# A nanobody against a DUF3010 domain-containing protein

The target was a DUF3010 domain-containing protein from Gammaproteobacteria, possibly a single domain of it.

Target sequence: MKICAVELRSNEAVICLLTKSNGLFDLPECRAQKFIMQDSMDNEQMRNFQQTFKKLLDDYQIDRVVIRTRETRGKFAGSAIGFKLEAAIQLIDGVEVDFITSQEIKQKLKRNPLAIEFRATGLRQFQEAAFMTGYAYLGK

Starting nanobody: QVQLVESGGGLVQAGGSLRLSCAASGSISSNSARGWYRQAPGKQRELVAAIDSNGLRFYADSVKGRFTLSRDNAKNTVYLQMNSLKPEDTAVYYCNVRGAGTYWGQGTQVTVSS

Modelled complex:
Amino acid sequence: MKICAVELRSNEAVICLLTKSNGLFDLPECRAQKFIMQDSMDNEQMRNFQQTFKKLLDDYQIDRVVIRTRETRGKFAGSAIGFKLEAAIQLIDGVEVDFITSQEIKQKLKRNPLAIEFRATGLRQFQEAAFMTGYAYLGK
Amino acid sequence: QVQLVESGGGLVQAGGSLRLSCAASGSISSNSARGWYRQAPGKQRELVAAIDSNGLRFYADSVKGRFTLSRDNAKNTVYLQMNSLKPEDTAVYYCNVRGAGTYWGQGTQVTVSS
Repeated sequence: MKICAVELRSNEAVICLLTKSNGLFDLPECRAQKFIMQDSMDNEQMRNFQQTFKKLLDDYQIDRVVIRTRETRGKFAGSAIGFKLEAAIQLIDGVEVDFITSQEIKQKLKRNPLAIEFRATGLRQFQEAAFMTGYAYLGK
Repeated sequence: QVQLVESGGGLVQAGGSLRLSCAASGSISSNSARGWYRQAPGKQRELVAAIDSNGLRFYADSVKGRFTLSRDNAKNTVYLQMNSLKPEDTAVYYCNVRGAGTYWGQGTQVTVSS
């Protein structure tokens, strides 16, 4: 299974590609690390985001997108732009999208700690949350 | 407190094989992850292989197909089978345990001669 893990924050969709096959975990090289929305009120920019995201999924043959959920209300609510990007991803034709809560991620990583130091991944520091989302999703 | 003891290092000719062992003493939780890292002179320490508590394995690209990580929970030991060794594999190899804390072994030297 090859997944695209997504953390939506502020006006960005931060991604990390992960694979699991026959008990083997891997981090495929990926040219894209995040997608930035400059003006979510611009219909063409929203379409371009969706089309660009779909092209990434197609180019890397992604089986599933995994999105970390965010609160809709309160002090720690996710940004409105982030929810617009989430919806744009969900509406991509032919894409399977799963959600995982922060509590599920926390519980899974407590039960099955990360096998590798994040620094050893070669990923950018801002990708850590996306990486942990995908790692938790792929684990039991 | 956890203590890790690496063994199995040494000098070997290119194309040869070595098997590293890392025995853990003390109390480690059943959900701990185990890993092997290496550091060559003048270079940063790099991940070689790791295995989580569910048996999910990760290998660095440079060792895929040549190295195999295995885990014996009854002995609290992990093994790194290193085949088709190259001079570039020359390094001090460290094992670790990751869980409630992170613990490192003392390291074992692997030297691959041409």

All structures and effects came from computational prediction, and none was confirmed experimentally. Numbering is sequential along each chain; residues discussed from 31 to 104 are the binder's, and all others are the target's.

The starting design lay across two stretches of the target. In CDR2, Arg57 paired its backbone with target Gly23 and Phe25, flanked by Leu56 and Phe58. Along the target loop from Asn112 to Glu117, Asp52 and Ser53 hydrogen-bonded to Asn112, and CDR3's Arg98 to the Leu114 backbone. Framework residues also touched this loop, while CDR1's Asn31 bonded to the Lys110 backbone.

Each round was compared with the parent sequence, the best design up to that point.

## The CDRs along the Asn112–Glu117 loop

In round 1, p.Phe58Trp + p.Arg98Ser yielded a looser predicted binder. The larger ring reached target Ala120 but left Asp26 and Leu27, and serine was too short to keep arginine's contacts with Leu114 and Glu117.

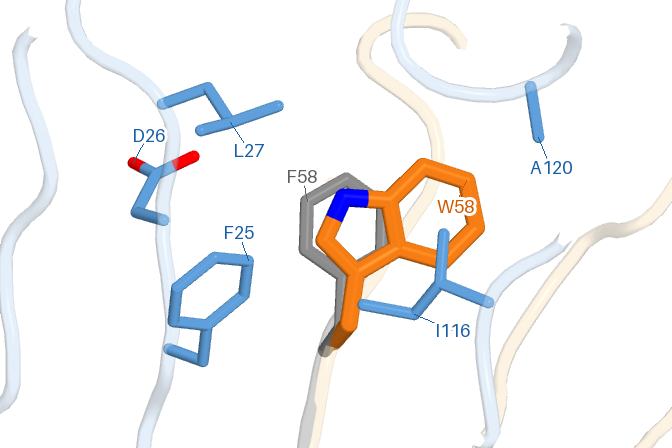
p.Phe58Trp near target Phe25, Asp26, Leu27, Ile116 and Ala120, with the old side chain gray, the new orange and the target blue. These views use one predicted model apiece and draw its polar contacts as dashes; a bond that most other predictions lack is treated as absent in the text.

Round 2's p.Asp52Ser + p.Ala100Asp seemed to leave predicted affinity much lower. No reliable pose emerged. Asp52 had bonded to target Asn112 and Tyr135, whereas Ala100 had no stable contact to lose.

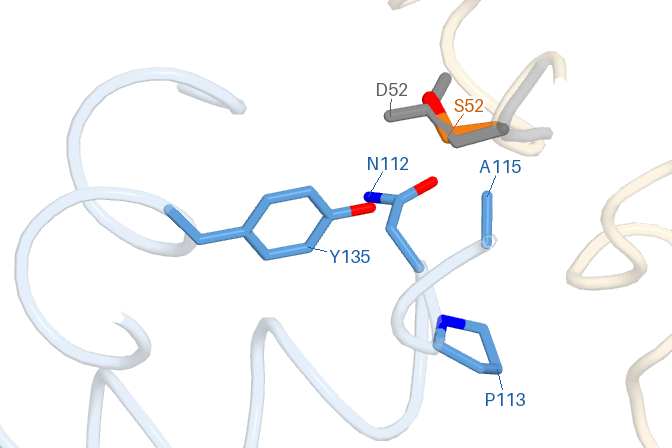
p.Asp52Ser near target Asn112 and Tyr135.

With p.Arg98Lys + p.Ala100Asp in round 3, binding was likely to be far poorer. The complex again could not be placed confidently. Lysine kept the charge but lacked arginine's flat, hydrogen-bonding tip; alternatively, Asp100, shared with round 2, may have been responsible.

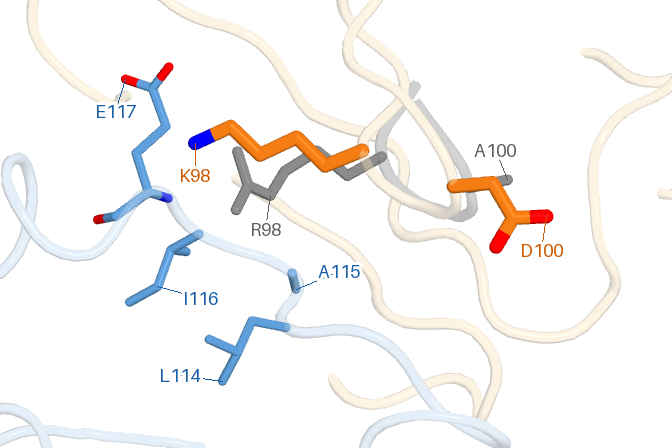
p.Arg98Lys + p.Ala100Asp overlaid on the parent's pose, near target Leu114 to Glu117.

Versus the parent sequence, round 4's p.Asn31Asp + p.Ser53Gln variant was probably a much weaker binder. Its pose was uncertain. Aspartate could not donate a hydrogen bond to the target's Lys110 backbone, and glutamine may have been too long for serine's place against Asn112.

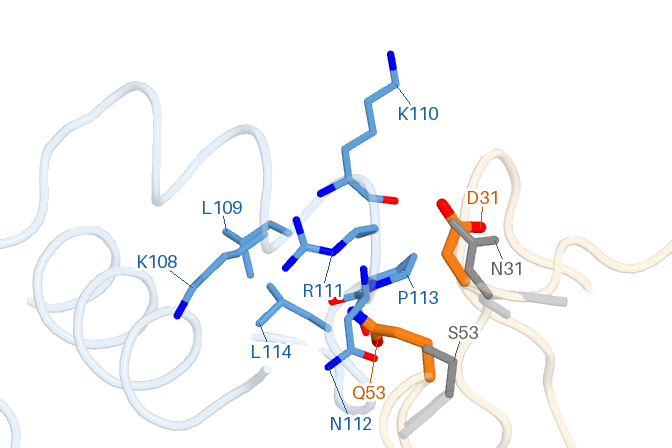
p.Asn31Asp + p.Ser53Gln overlaid on the parent's pose, near target Lys110, Asn112 and Pro113.

## CDR2 and the Lys20–Leu27 stretch

In round 5, the predicted consequence of p.Asn54Glu + p.Leu56Phe for complex formation was a gain. Asn54 had only grazed the target, but the longer, charged Glu54 formed a salt bridge with Lys20, bonded to the Lys140 backbone and packed against Asn112 and Gly139. Phe56 covered Lys20, Gly23 and Leu24, exchanging Phe25 for Ser21. Asp52 also traded its Tyr135 bond for a salt bridge with Lys20, so charge pairing plausibly helped. Both replacements entered the parent sequence.

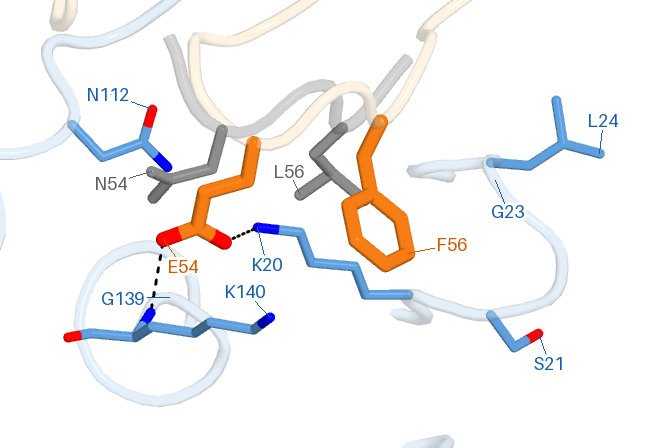
p.Asn54Glu + p.Leu56Phe near target Lys20, Ser21, Leu24, Asn112 and Lys140.

Carrying p.Phe58Tyr + p.Gly99Glu, the round 6 binder was expected to attach far less firmly. Tyr58 lost target Leu27, and Asn31 let go of Lys110 and Pro113. Glu99, like glycine, only brushed Pro113. These shifts did not clearly explain so large a drop.

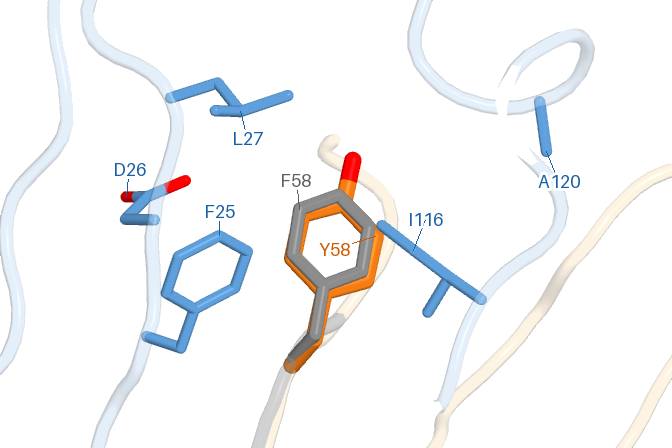
p.Phe58Tyr near target Phe25, Asp26, Leu27 and Ile116.

In round 7, p.Asp52Ser + p.Phe56Leu yielded a much looser modelled binder. Ser52 lost aspartate's links to target Lys20 and Asn112, and Glu54's salt bridge disappeared too. Leu56 shifted toward Phe25 and Tyr135. Since leucine had served in the starting design, the lost polar network seemed the likelier cause.

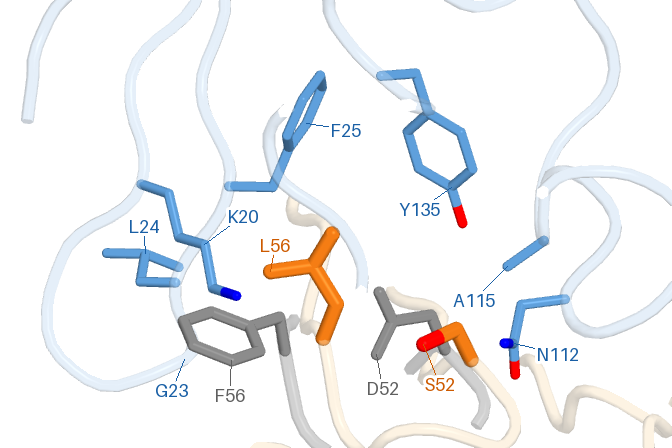
p.Asp52Ser + p.Phe56Leu near target Lys20, Phe25, Asn112 and Tyr135.

Round 8's p.Ser53Thr + p.Phe58Ile appeared to leave computed affinity far lower. Thr53 lost serine's hydrogen bonds to target Asn112, and Ile58 retained only Ile116. Branching close to the backbone may have suited neither site.

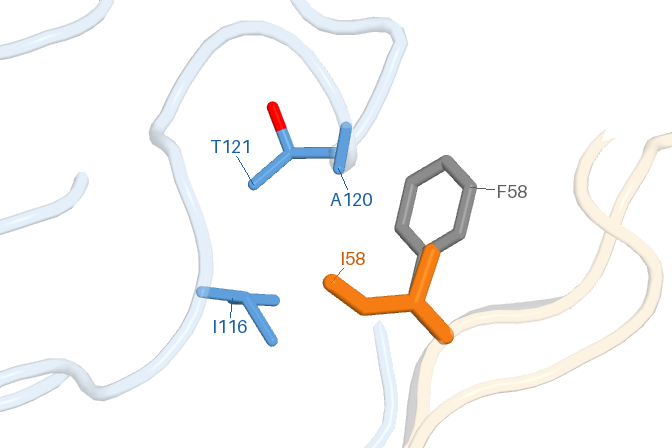
p.Phe58Ile near target Ile116, Ala120 and Thr121, with the parent overlaid on the new pose.

With p.Phe58Leu + p.Arg98Tyr in round 9, binding was likely to be much poorer. No dependable pose was found, so the cause stayed open. The pair removed both the ring spanning target Phe25 to Ile116 and the arginine bonded to Leu114.

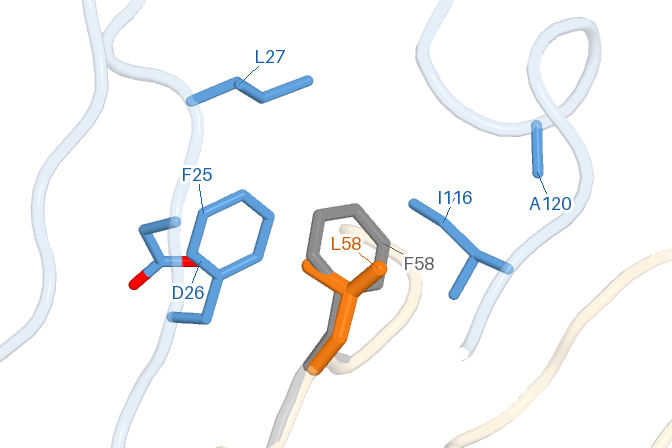
p.Phe58Leu overlaid on the parent's pose, near target Phe25, Leu27 and Ile116.

Against the parent sequence, round 10's p.Ala50Val + p.Phe56Ala variant was probably the weaker binder. Val50 still touched target Ala115, but Ala56 gave up nearly all the ring's packing, and Asp52 lost its bridge to Lys20. A large side chain at 56 may have helped position that lysine.

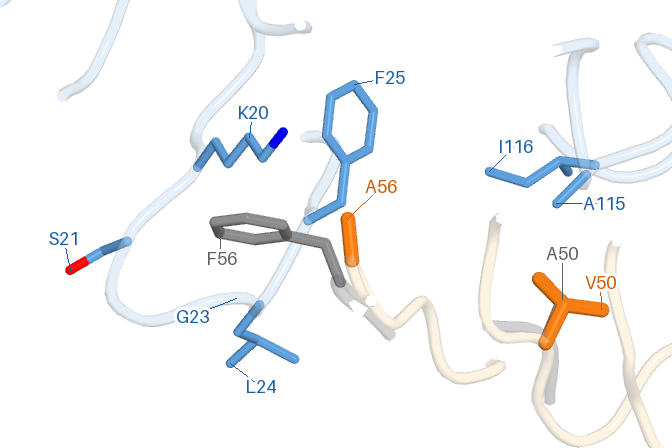
p.Ala50Val + p.Phe56Ala near target Lys20, Ser21, Leu24 and Ala115.

In round 11, the predicted consequence of p.Ala50Trp + p.Asp52Tyr was a large loss of binding. The variant had no trustworthy pose. Bulky rings probably crowded the target loop at Ala115 and Asn112, and tyrosine removed a charge facing Lys20.

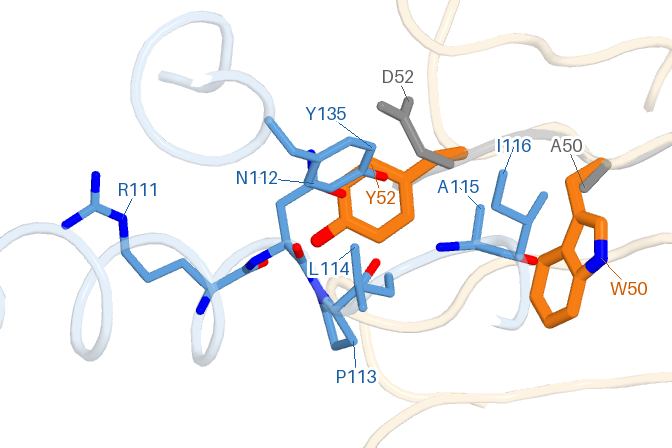
p.Ala50Trp + p.Asp52Tyr overlaid on the parent's pose, near target Asn112, Ala115 and Tyr135.

## CDR2 and the loop contacts of Arg98 and Asn31

Carrying p.Phe56Thr + p.Arg98Tyr, the round 12 binder was expected to attach much less firmly. Tyr98 packed along target Leu114 to Glu117 and bonded to that loop's backbone, though no longer at Leu114. Thr56 bonded to Lys20 but left Ser21, Gly23 and Leu24, while Asp52's salt bridge and Asn31's contacts vanished. The new hydrogen bonds apparently did not compensate.

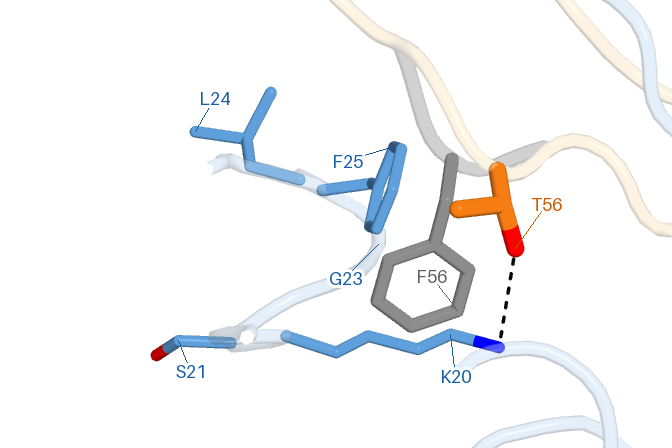
p.Phe56Thr near target Lys20, Ser21, Gly23, Leu24 and Phe25.

In round 13, p.Ile51Met + p.Arg98His yielded a looser predicted binder. Position 51 stayed marginal beside target Ala115. The shorter His98 lost the Leu114 backbone bond and the Ala115 packing, making it the likelier cause.

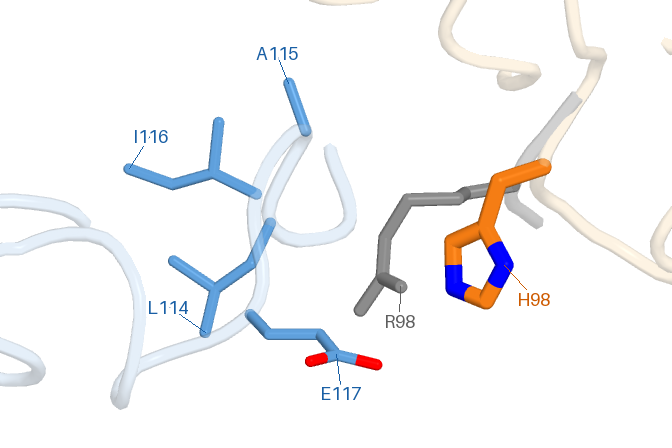
p.Arg98His near target Leu114 to Glu117.

Round 14's p.Phe56Tyr + p.Arg57Phe seemed to leave predicted affinity higher. Tyr56 kept the same target neighbors. Phe57 preserved the backbone pairing with Gly23 and Phe25 but dropped arginine's extra bond to Gly23. The contacts did not explain the gain. Both replacements joined the parent sequence.

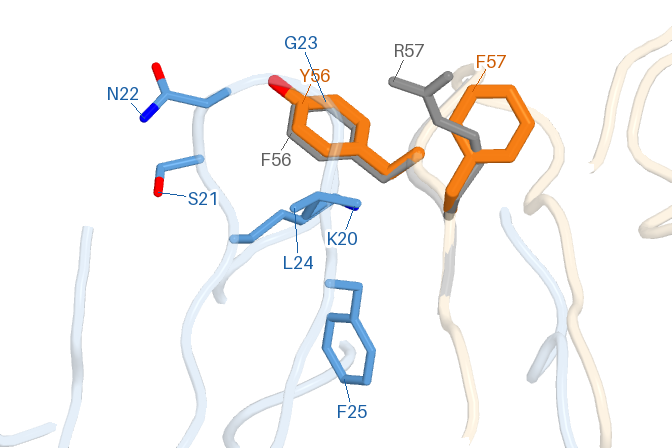
p.Phe56Tyr + p.Arg57Phe near target Lys20 to Phe25.

With p.Asn31Glu + p.Phe57Leu in round 15, binding was likely to be comparable. Glu31 exchanged target Lys110 and Pro113 for packing on Arg111, suggesting that asparagine's contacts were dispensable. Leu57 maintained the backbone pairing, which evidently needed no ring. The parent sequence was retained.

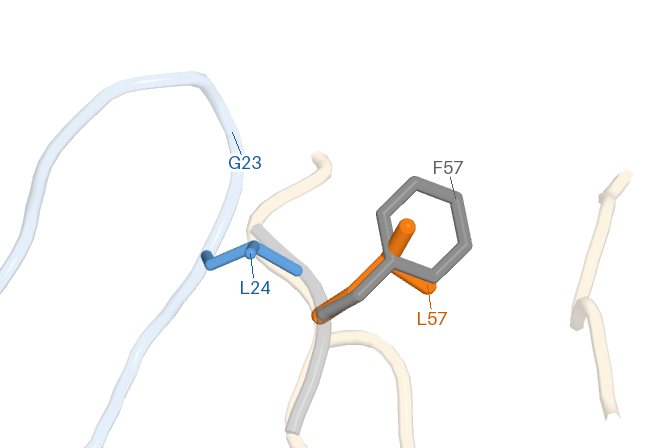
p.Phe57Leu near target Gly23 and Leu24.

Versus the parent sequence, round 16's p.Asp52Glu + p.Arg98His variant was probably a far weaker binder. Glu52 kept its polar links to target Lys20 and Asn112, but Ala50 lost Ala115 and Ser53's backbone lost its bond to Asn112, as though the extra length pushed the loop away. His98 again made only glancing contact.

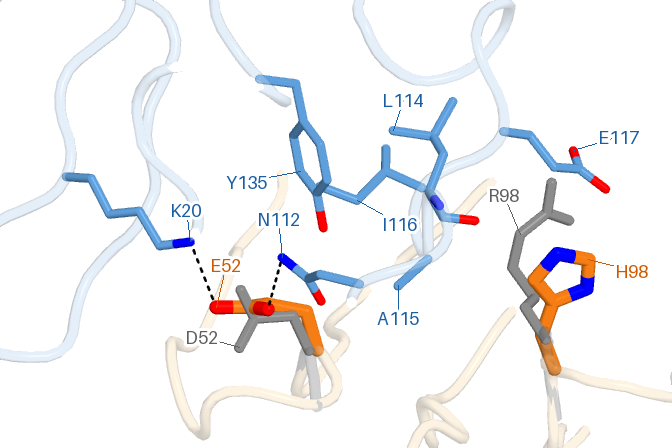
p.Asp52Glu + p.Arg98His near target Lys20, Asn112 and Leu114 to Glu117.

In round 17, the predicted consequence of p.Tyr56Glu + p.Arg98Ala was a steep loss of binding. No convincing pose remained. The pair removed the ring over target Lys20 to Leu24 and the arginine along Leu114 to Glu117, potentially loosening both stretches at once.

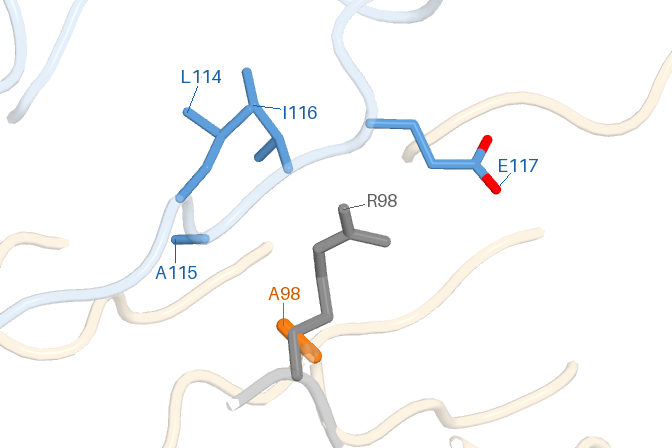
p.Arg98Ala overlaid on the parent's pose, near target Leu114 to Glu117.

## What this target wants from a binder

The best design came from round 14 and differed from the start by p.Asn54Glu + p.Leu56Tyr + p.Arg57Phe. It had a confidently modelled interface and was predicted to bind far better.

Final sequence: QVQLVESGGGLVQAGGSLRLSCAASGSISSNSARGWYRQAPGKQRELVAAIDSEGYFFYADSVKGRFTLSRDNAKNTVYLQMNSLKPEDTAVYYCNVRGAGTYWGQGTQVTVSS

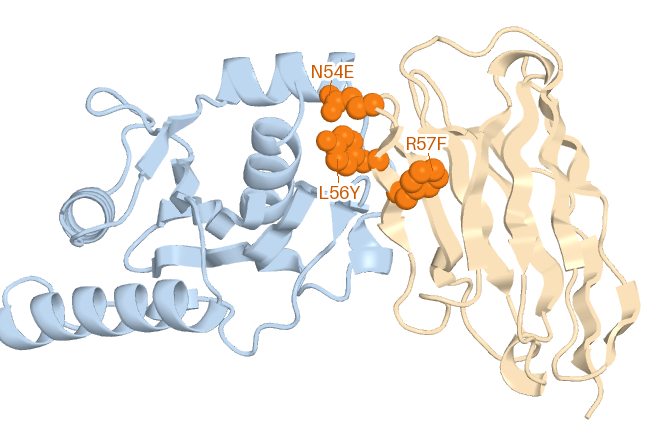
The final complex, with the target pale blue, the binder pale orange and side chains changed from the start as orange spheres.

Replacements were always paired, so individual preferences remained inferences. The predictions favored a CDR2 that gripped both target stretches: acidic Asp52 and Glu54 facing Lys20, small Ser53 bonded to Asn112, and an aromatic ring at 56 over the Lys20–Leu24 turn. Position 57 worked through its backbone and accommodated phenylalanine or leucine, while Phe58 bridged Phe25 and Leu27 to Ile116.

Along the other loop, they favored small Ala50 against target Ala115 and long Arg98 reaching the Leu114 backbone, with framework Tyr37, Arg45 and Leu47 supporting the contact around Ile116 to Ala120. Position 31 appeared more tolerant.

The predictions argued against bulk at 50, a small or acidic residue at 56, and acids at 99 or 100. Every variant that replaced Asp52, Ser53, Phe58 or Arg98, even conservatively, was predicted to bind less well.